# Side-chain changes in a minibinder against an iron-molybdenum cofactor biosynthesis domain

The target is a dinitrogenase iron-molybdenum cofactor biosynthesis domain-containing protein from the Bacteroidota/Chlorobiota group.

Target sequence: MNEILKFAFAVNHSNLFEQKHFGDADKFIIYALNGKEISFVDEVENPYRIFKEEKKHGSQQKGKAIIHLLKDEGVKVFVSRQFGQNIKVINSHFIPVIVSVEEPIEAIEILKRHINWIEDELINKSSDYKLFLMKKGILKTIIKK

Starting binder sequence: SLAELAEEKKLELERIFRRIYNADDDEEQDAAYAELGRLAEEMASAEFWDELEKYNERRMRAQ

Every structure here is a computer model, and every effect on binding is predicted from those models rather than measured.

## 1. Positions 14, 40 and 49

The first variant changes the binder's glutamate 14 to leucine, alanine 40 to tryptophan and tryptophan 49 to tyrosine. It ranks far worse than the starting design, which remains the running best.

Originally, Glu14 hydrogen-bonds to target Thr141, Ala40 grazes target Ser100 and Lys135, and Trp49 lies against target Leu133 and Lys135 through Ile138. The variant cannot be placed reliably on the target. A lost hydrogen bond, crowding at position 40 or the smaller ring at 49 could each contribute.

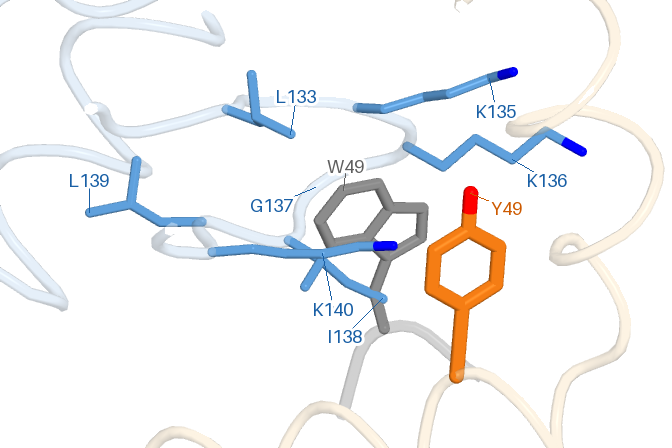
Tryptophan 49 to tyrosine, with the old side chain in gray, the new one in orange, and target Leu133 and Lys135 through Lys140 in blue. Here and below, any dashes link polar atoms that lie close in one sampled model; the text counts only contacts that most of the models share.

## 2. Positions 13 and 14

Changing leucine 13 to aspartate and glutamate 14 to leucine makes predicted binding much weaker. In the running best, Leu13 on helix 1 sits against target Leu133 and Leu139. Burying a carboxylate there should be costly, and Leu14 cannot keep the side-chain hydrogen bond to target Thr141. No dependable complex emerges, and the two effects cannot be separated.

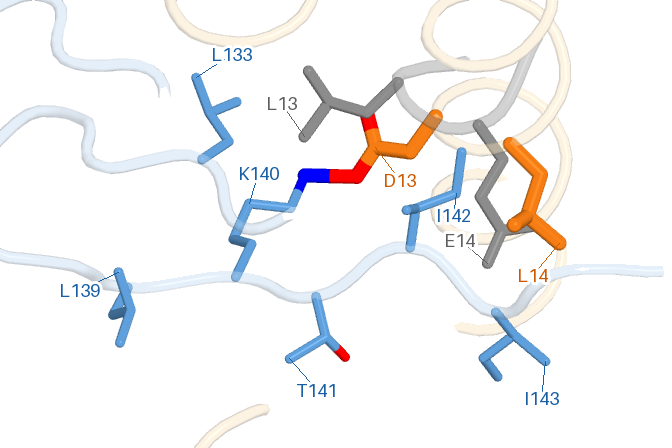
Leucine 13 to aspartate and glutamate 14 to leucine, beside target Leu133, Leu139 and Thr141.

## 3. Position 13

With leucine 13 changed to methionine, the design ranks about the same. Met13 retains the contacts with target Leu133 and Leu139 and also reaches Thr141, while binder Met60 picks up target Lys130. The patch apparently accepts another hydrophobic side chain of similar size, but the extra contacts bring no clear benefit, and Leu13 stays.

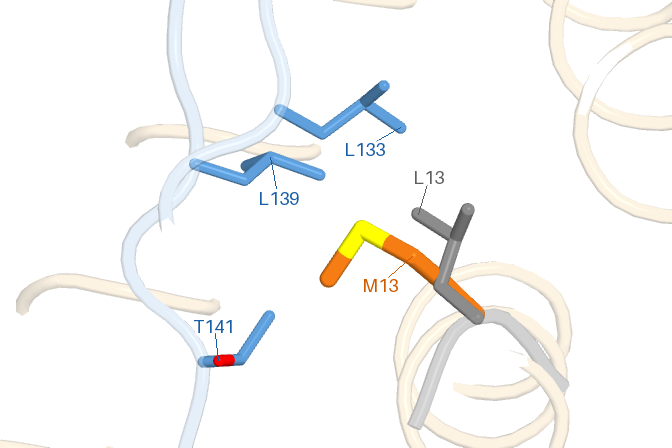
Leucine 13 to methionine, with target Leu133, Leu139 and Thr141.

## 4. Positions 24 and 36

Aspartate 24 to tyrosine, together with leucine 36 to isoleucine, is computed to be strongly unfavorable. Asp24, in a binder loop, only brushes the target, whereas Leu36 on helix 2 rests on target Ile98 and Leu133. Isoleucine branches closer to the backbone and may fit that patch poorly, but the variant has no trustworthy placement to show which change matters.

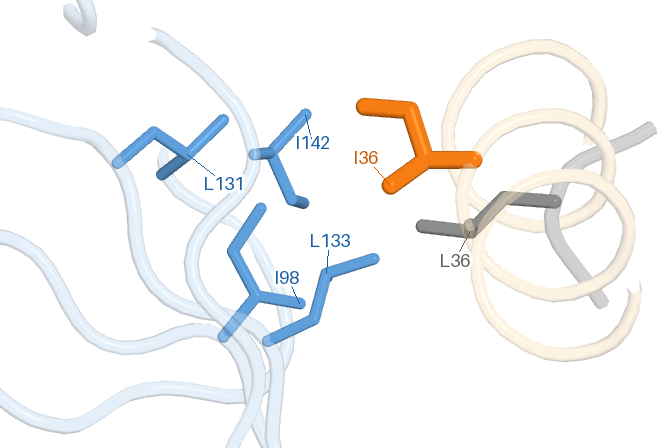
Leucine 36 to isoleucine, near target Ile98, Leu131 and Leu133.

## 5. Positions 23, 29 and 60

This variant changes alanine 23 to serine, glutamine 29 to asparagine and methionine 60 to glutamate. Predicted binding is stronger, and it becomes the running best.

On helix 3, Glu60 keeps methionine's contact with target Lys140 and adds a salt bridge to Lys130. Binder Asn29 gives up a hydrogen bond to the backbone of target Gly84 but lies against both Gly84 and Gln85, and binder Ser23 just reaches that glutamine. The new charge pair is an attractive explanation, although the three changes arrive together.

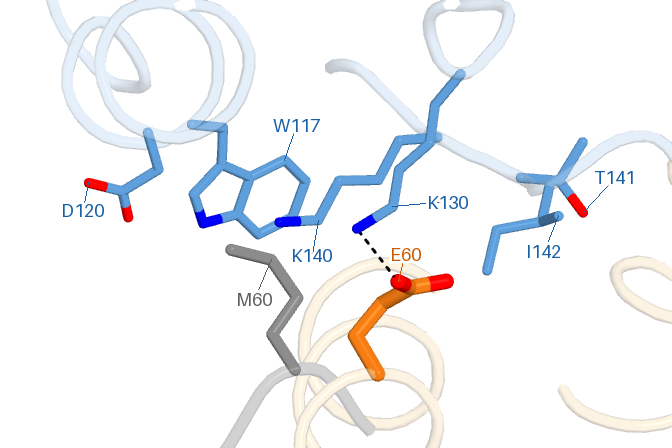
Methionine 60 to glutamate, with target residues including Trp117, Lys130 and Lys140.

## 6. Position 10

Changing lysine 10 to phenylalanine makes the design rank far better, and it takes over as the running best. Lys10 only skims target Lys140 and Thr141, whereas the ring settles onto Leu139 and Thr141 of that strand. The gain probably comes from covering nonpolar surface, perhaps helped by removing a positive charge near a target lysine.

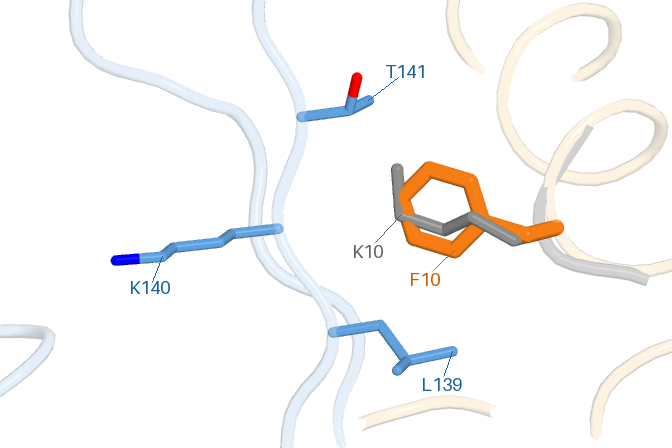
Lysine 10 to phenylalanine, beside target Leu139, Lys140 and Thr141.

## 7. Positions 14 and 24

Predicted binding is much weaker after changing glutamate 14 to leucine and aspartate 24 to isoleucine. In the running best, Glu14 hydrogen-bonds to target Thr141 and Asp24 forms a salt bridge with target Lys88. Hydrocarbon side chains can do neither, and no convincing bound arrangement is found. Leu14 has now featured in three large setbacks, which makes it suspect, though always alongside other changes.

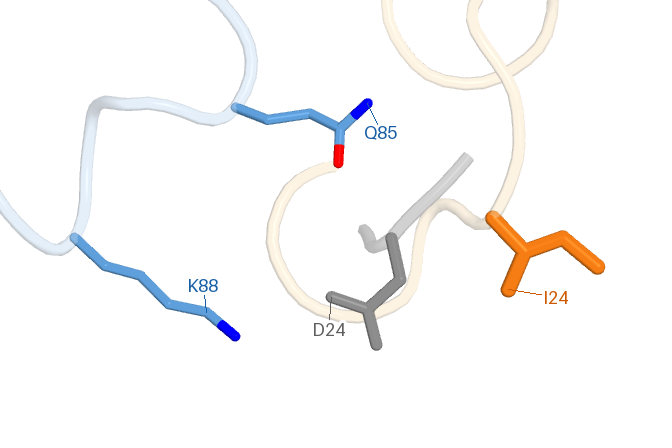
Aspartate 24 to isoleucine near target Gln85 and Lys88, with the variant laid onto the earlier design's pose.

## 8. Position 10

Phenylalanine 10 to threonine ranks worse. The short side chain makes no consistent contact where the ring covers target Leu139 and Thr141, and binder Glu14 loses its hydrogen bond to that threonine. As with lysine, the result suggests that position 10 benefits from a large nonpolar surface that reaches the strand.

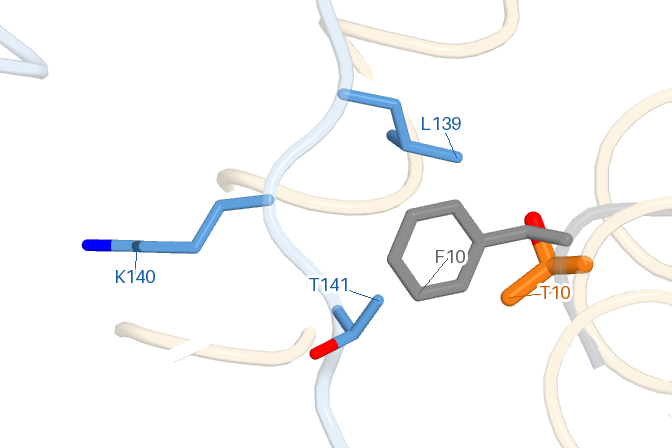
Phenylalanine 10 to threonine, beside target Leu139, Lys140 and Thr141.

## 9. Position 17

Changing phenylalanine 17 to tyrosine is computed to be unfavorable. Phe17 nestles among target Leu131, Leu133, Thr141 and Ile143. Tyrosine gains a hydrogen bond to the backbone of target Leu133 but loses the packing against Leu133 and Ile143. Accommodating the hydroxyl seems to cost more in hydrophobic fit than the bond returns.

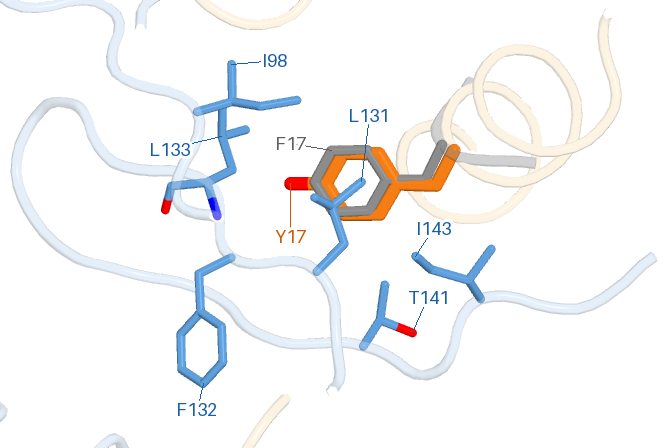
Phenylalanine 17 to tyrosine, among target Leu131, Leu133, Thr141 and Ile143.

## 10. Positions 14 and 41

Glutamate 14 to asparagine and glutamate 41 to isoleucine together weaken predicted binding. Asn14 hydrogen-bonds to the backbone of target Ile142 in place of glutamate's bond to Thr141. On helix 2, Ile41 hardly meets target Lys135, with which Glu41 forms a salt bridge. Either lost polar interaction could account for the decline.

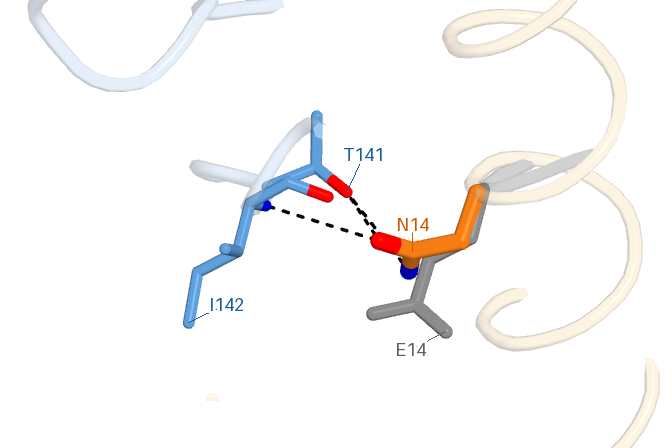
Glutamate 14 to asparagine, with target Thr141 and Ile142.

## 11. Positions 40 and 60

Changing alanine 40 to valine and glutamate 60 to methionine leaves the ranking essentially level, so the running best is kept. Val40 adds target Leu133 to alanine's contact with Lys135, while Met60 forfeits the salt bridge to target Lys130. A packing gain may offset an electrostatic loss, or both may matter little.

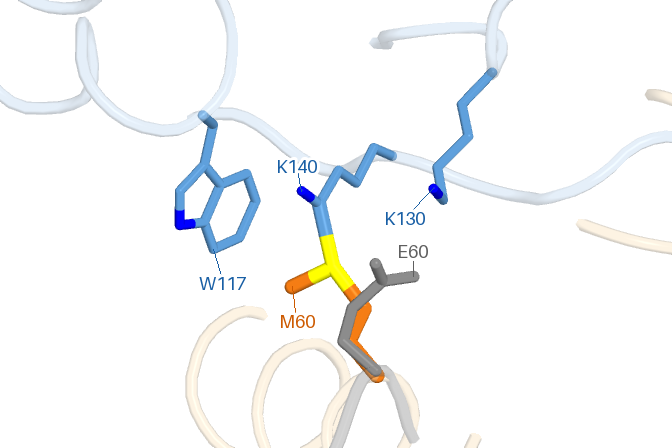
Glutamate 60 to methionine, near target Trp117, Lys130 and Lys140.

## 12. Positions 17, 18 and 25

Here the changes are phenylalanine 17 to glutamate, arginine 18 to glutamate and aspartate 25 to glutamate. The variant ranks far worse. None of the new glutamates holds a stable contact, and binder Glu14 loses its hydrogen bond to target Thr141. Since binder Arg18 and Asp25 are peripheral in the running best, the likeliest cause is replacing the ring on the target's hydrophobic strands with a charge.

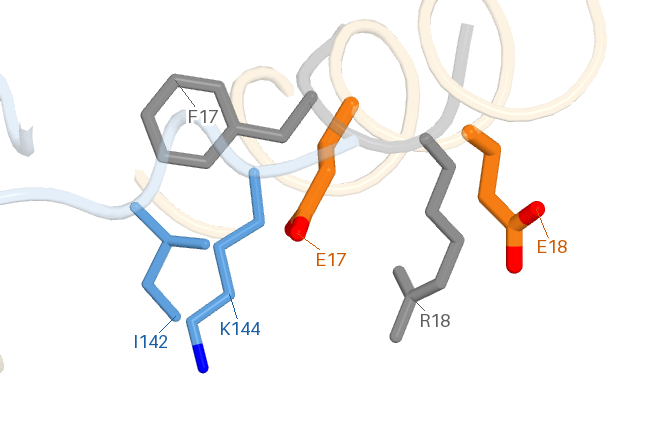
Phenylalanine 17 and arginine 18 to glutamate near target Ile142 and Lys144, with the old binder laid onto the new pose.

## 13. Positions 29, 49 and 63

Asparagine 29 to histidine, tryptophan 49 to isoleucine and glutamine 63 to isoleucine give much weaker predicted binding. His29 preserves the contacts with target Gly84 and Gln85, and binder position 63 has little contact to lose. Trp49, however, spans target Lys135, Lys136, Gly137 and Leu139, while isoleucine reaches only Lys136. Losing the broad indole over this turn is the most plausible cause, though it is not tested alone.

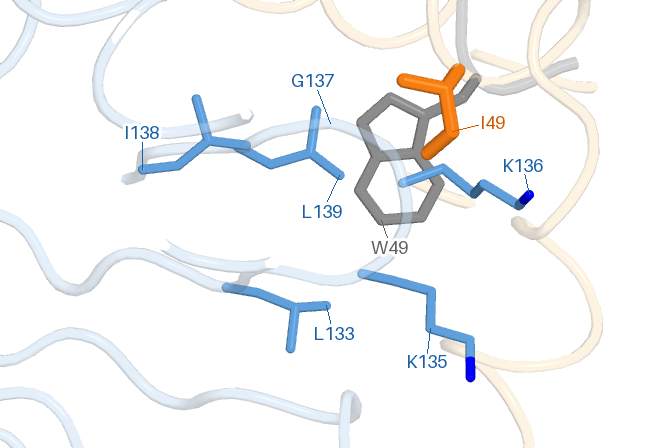
Tryptophan 49 to isoleucine, with target Leu133 and Lys135 through Leu139.

## 14. Positions 44 and 56

The combination of alanine 44 to glutamate and asparagine 56 to glutamate is computed to be highly unfavorable. Glu44 turns a packing contact with target Lys135 into a salt bridge. Binder Asn56 fits against target Trp117, Leu139 and Lys140 and hydrogen-bonds to the Lys140 backbone, but glutamate retains only the packing on Lys140. That loss may outweigh whatever the new charge pair offers.

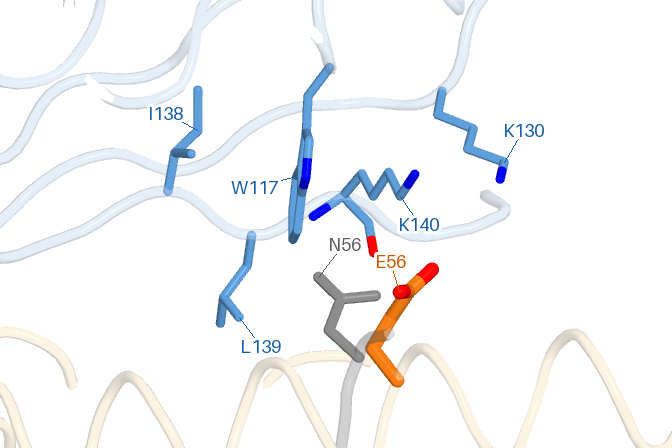
Asparagine 56 to glutamate, near target Trp117, Lys130, Leu139 and Lys140.

## 15. Positions 26 and 48

With aspartate 26 changed to serine and phenylalanine 48 to isoleucine, the design ranks better and becomes the running best.

Asp26 touches target Lys56 and hydrogen-bonds to Gln85, which serine merely grazes. Neither side chain at binder position 48 steadily engages the target, so the direct contacts do not explain the gain. It may be indirect: binder Tyr21 now meets target Leu131, and binder Asp24 makes a backbone hydrogen bond to target Gln85.

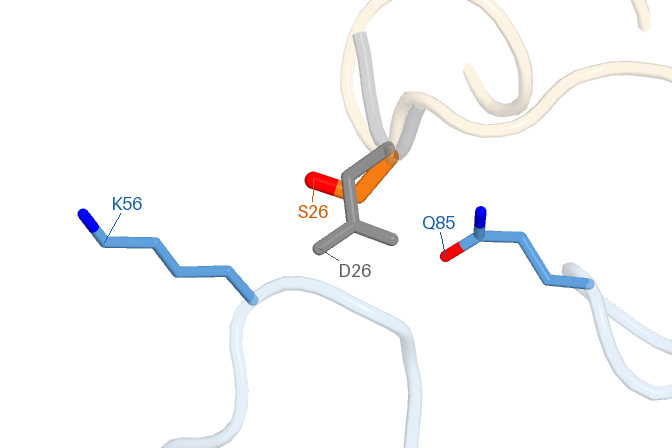
Aspartate 26 to serine, with target Lys56 and Gln85.

## 16. Position 56

Asparagine 56 to glutamate, now on its own, weakens predicted binding. Glu56 keeps a hydrogen bond to the backbone of target Lys140 and even forms a salt bridge with that lysine, but leaves Trp117 and Leu139. Nearby, binder Glu53 loses its packing on target His114 and its bond to the Ile138 backbone. The compact, neutral amide appears to seat helix 3 better than the longer acid.

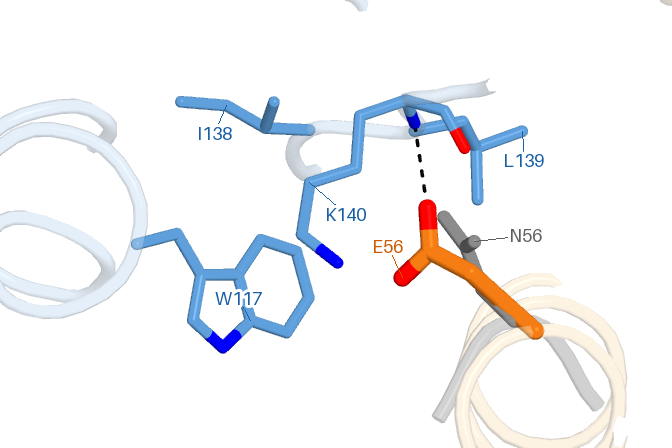
Asparagine 56 to glutamate, beside target Trp117, Ile138, Leu139 and Lys140.

## 17. Positions 24, 36 and 44

A variant changing aspartate 24 to tyrosine, leucine 36 to isoleucine and alanine 44 to valine ranks worse. Tyr24 preserves the backbone hydrogen bond to target Gln85. Ile36 keeps target Leu133 but loses Ile98, and Val44 keeps target Lys135 but loses Lys136. Two beta-branched residues may suit helix 2 and its packing poorly, although the tyrosine, also present in variant 4, cannot be cleared.

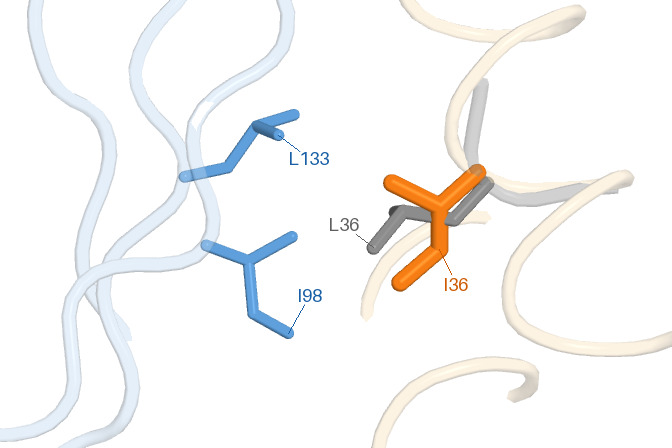
Leucine 36 to isoleucine, with target Ile98 and Leu133.

## 18. Positions 21, 40 and 53

Changing tyrosine 21 to aspartate, alanine 40 to tyrosine and glutamate 53 to asparagine makes predicted binding far weaker.

Tyr21 contacts target Ile87, Lys88, Leu131 and Ile143 and hydrogen-bonds to Asn91; aspartate instead bonds to the backbone of target Lys144. Asn53 touches target Trp117 but lacks glutamate's bonds to His114 and the Ile138 backbone. The bulky Tyr40 reaches target Ser100 and the Ile98 backbone. The whole binder shifts and helix 1 sheds contacts, possibly through both lost anchors and added bulk.

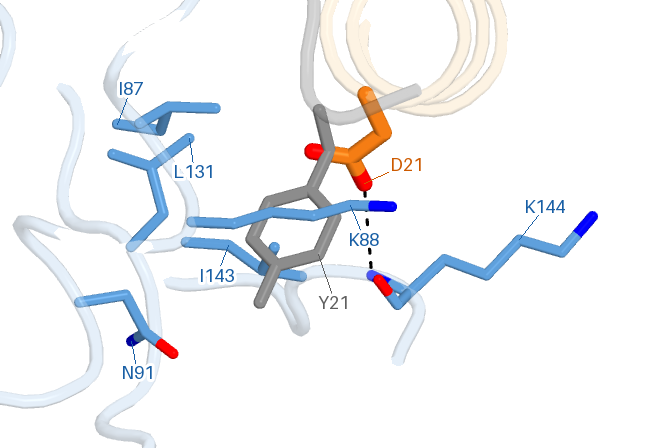
Tyrosine 21 to aspartate, among target Ile87, Lys88, Asn91, Leu131, Ile143 and Lys144.

## The overall best and what this target wants

Variant 15 is the overall best and ranks far better than the start, with a confidently modelled interface. It carries Ser23, Asn29 and Glu60 from variant 5, Phe10 from variant 6, and its own Ser26 and Ile48.

Final binder sequence: SLAELAEEKFLELERIFRRIYNSDDSEENDAAYAELGRLAEEMASAEIWDELEKYNERRERAQ

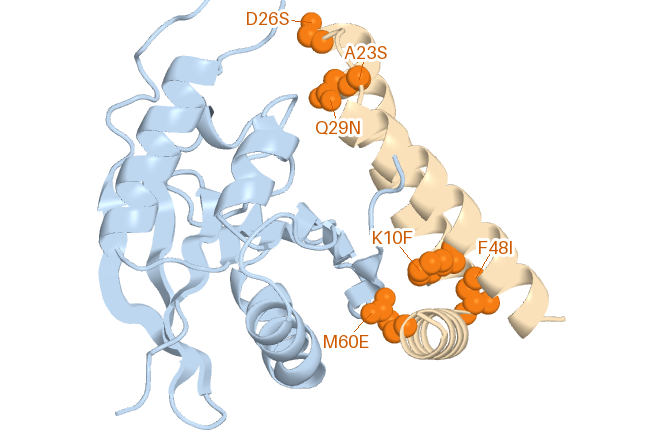
The final complex, with the target in pale blue, the binder in pale orange and side chains that differ from the start as orange spheres.

The predictions favor a binder that covers the target's Ile98, Leu131, Leu133, Leu139 and Ile143 with well-fitted hydrophobic side chains. Single changes support phenylalanine at binder positions 10 and 17, and leucine or methionine at 13. Combined changes argue less directly for keeping Tyr21, Leu36 and Trp49.

Around that core, the favored polar residues are Asn56, supported by a single change, and more tentatively Glu14 at target Thr141 and Glu53 at target His114. Binder Tyr33 bonds to the backbone of target Phe83 and Gly84 but is never varied. Binder Glu41 and Glu60 pair with target Lys135 and Lys130 respectively, though their individual worth is unresolved.

The predictions discourage lysine or threonine at binder position 10, a hydroxyl on the ring at 17, and glutamate at 56. Charges in the hydrophobic patch and smaller replacements for Tyr21 or Trp49 also look unfavorable. In these models, a new hydrogen bond or salt bridge tends not to pay when it comes at the expense of existing packing.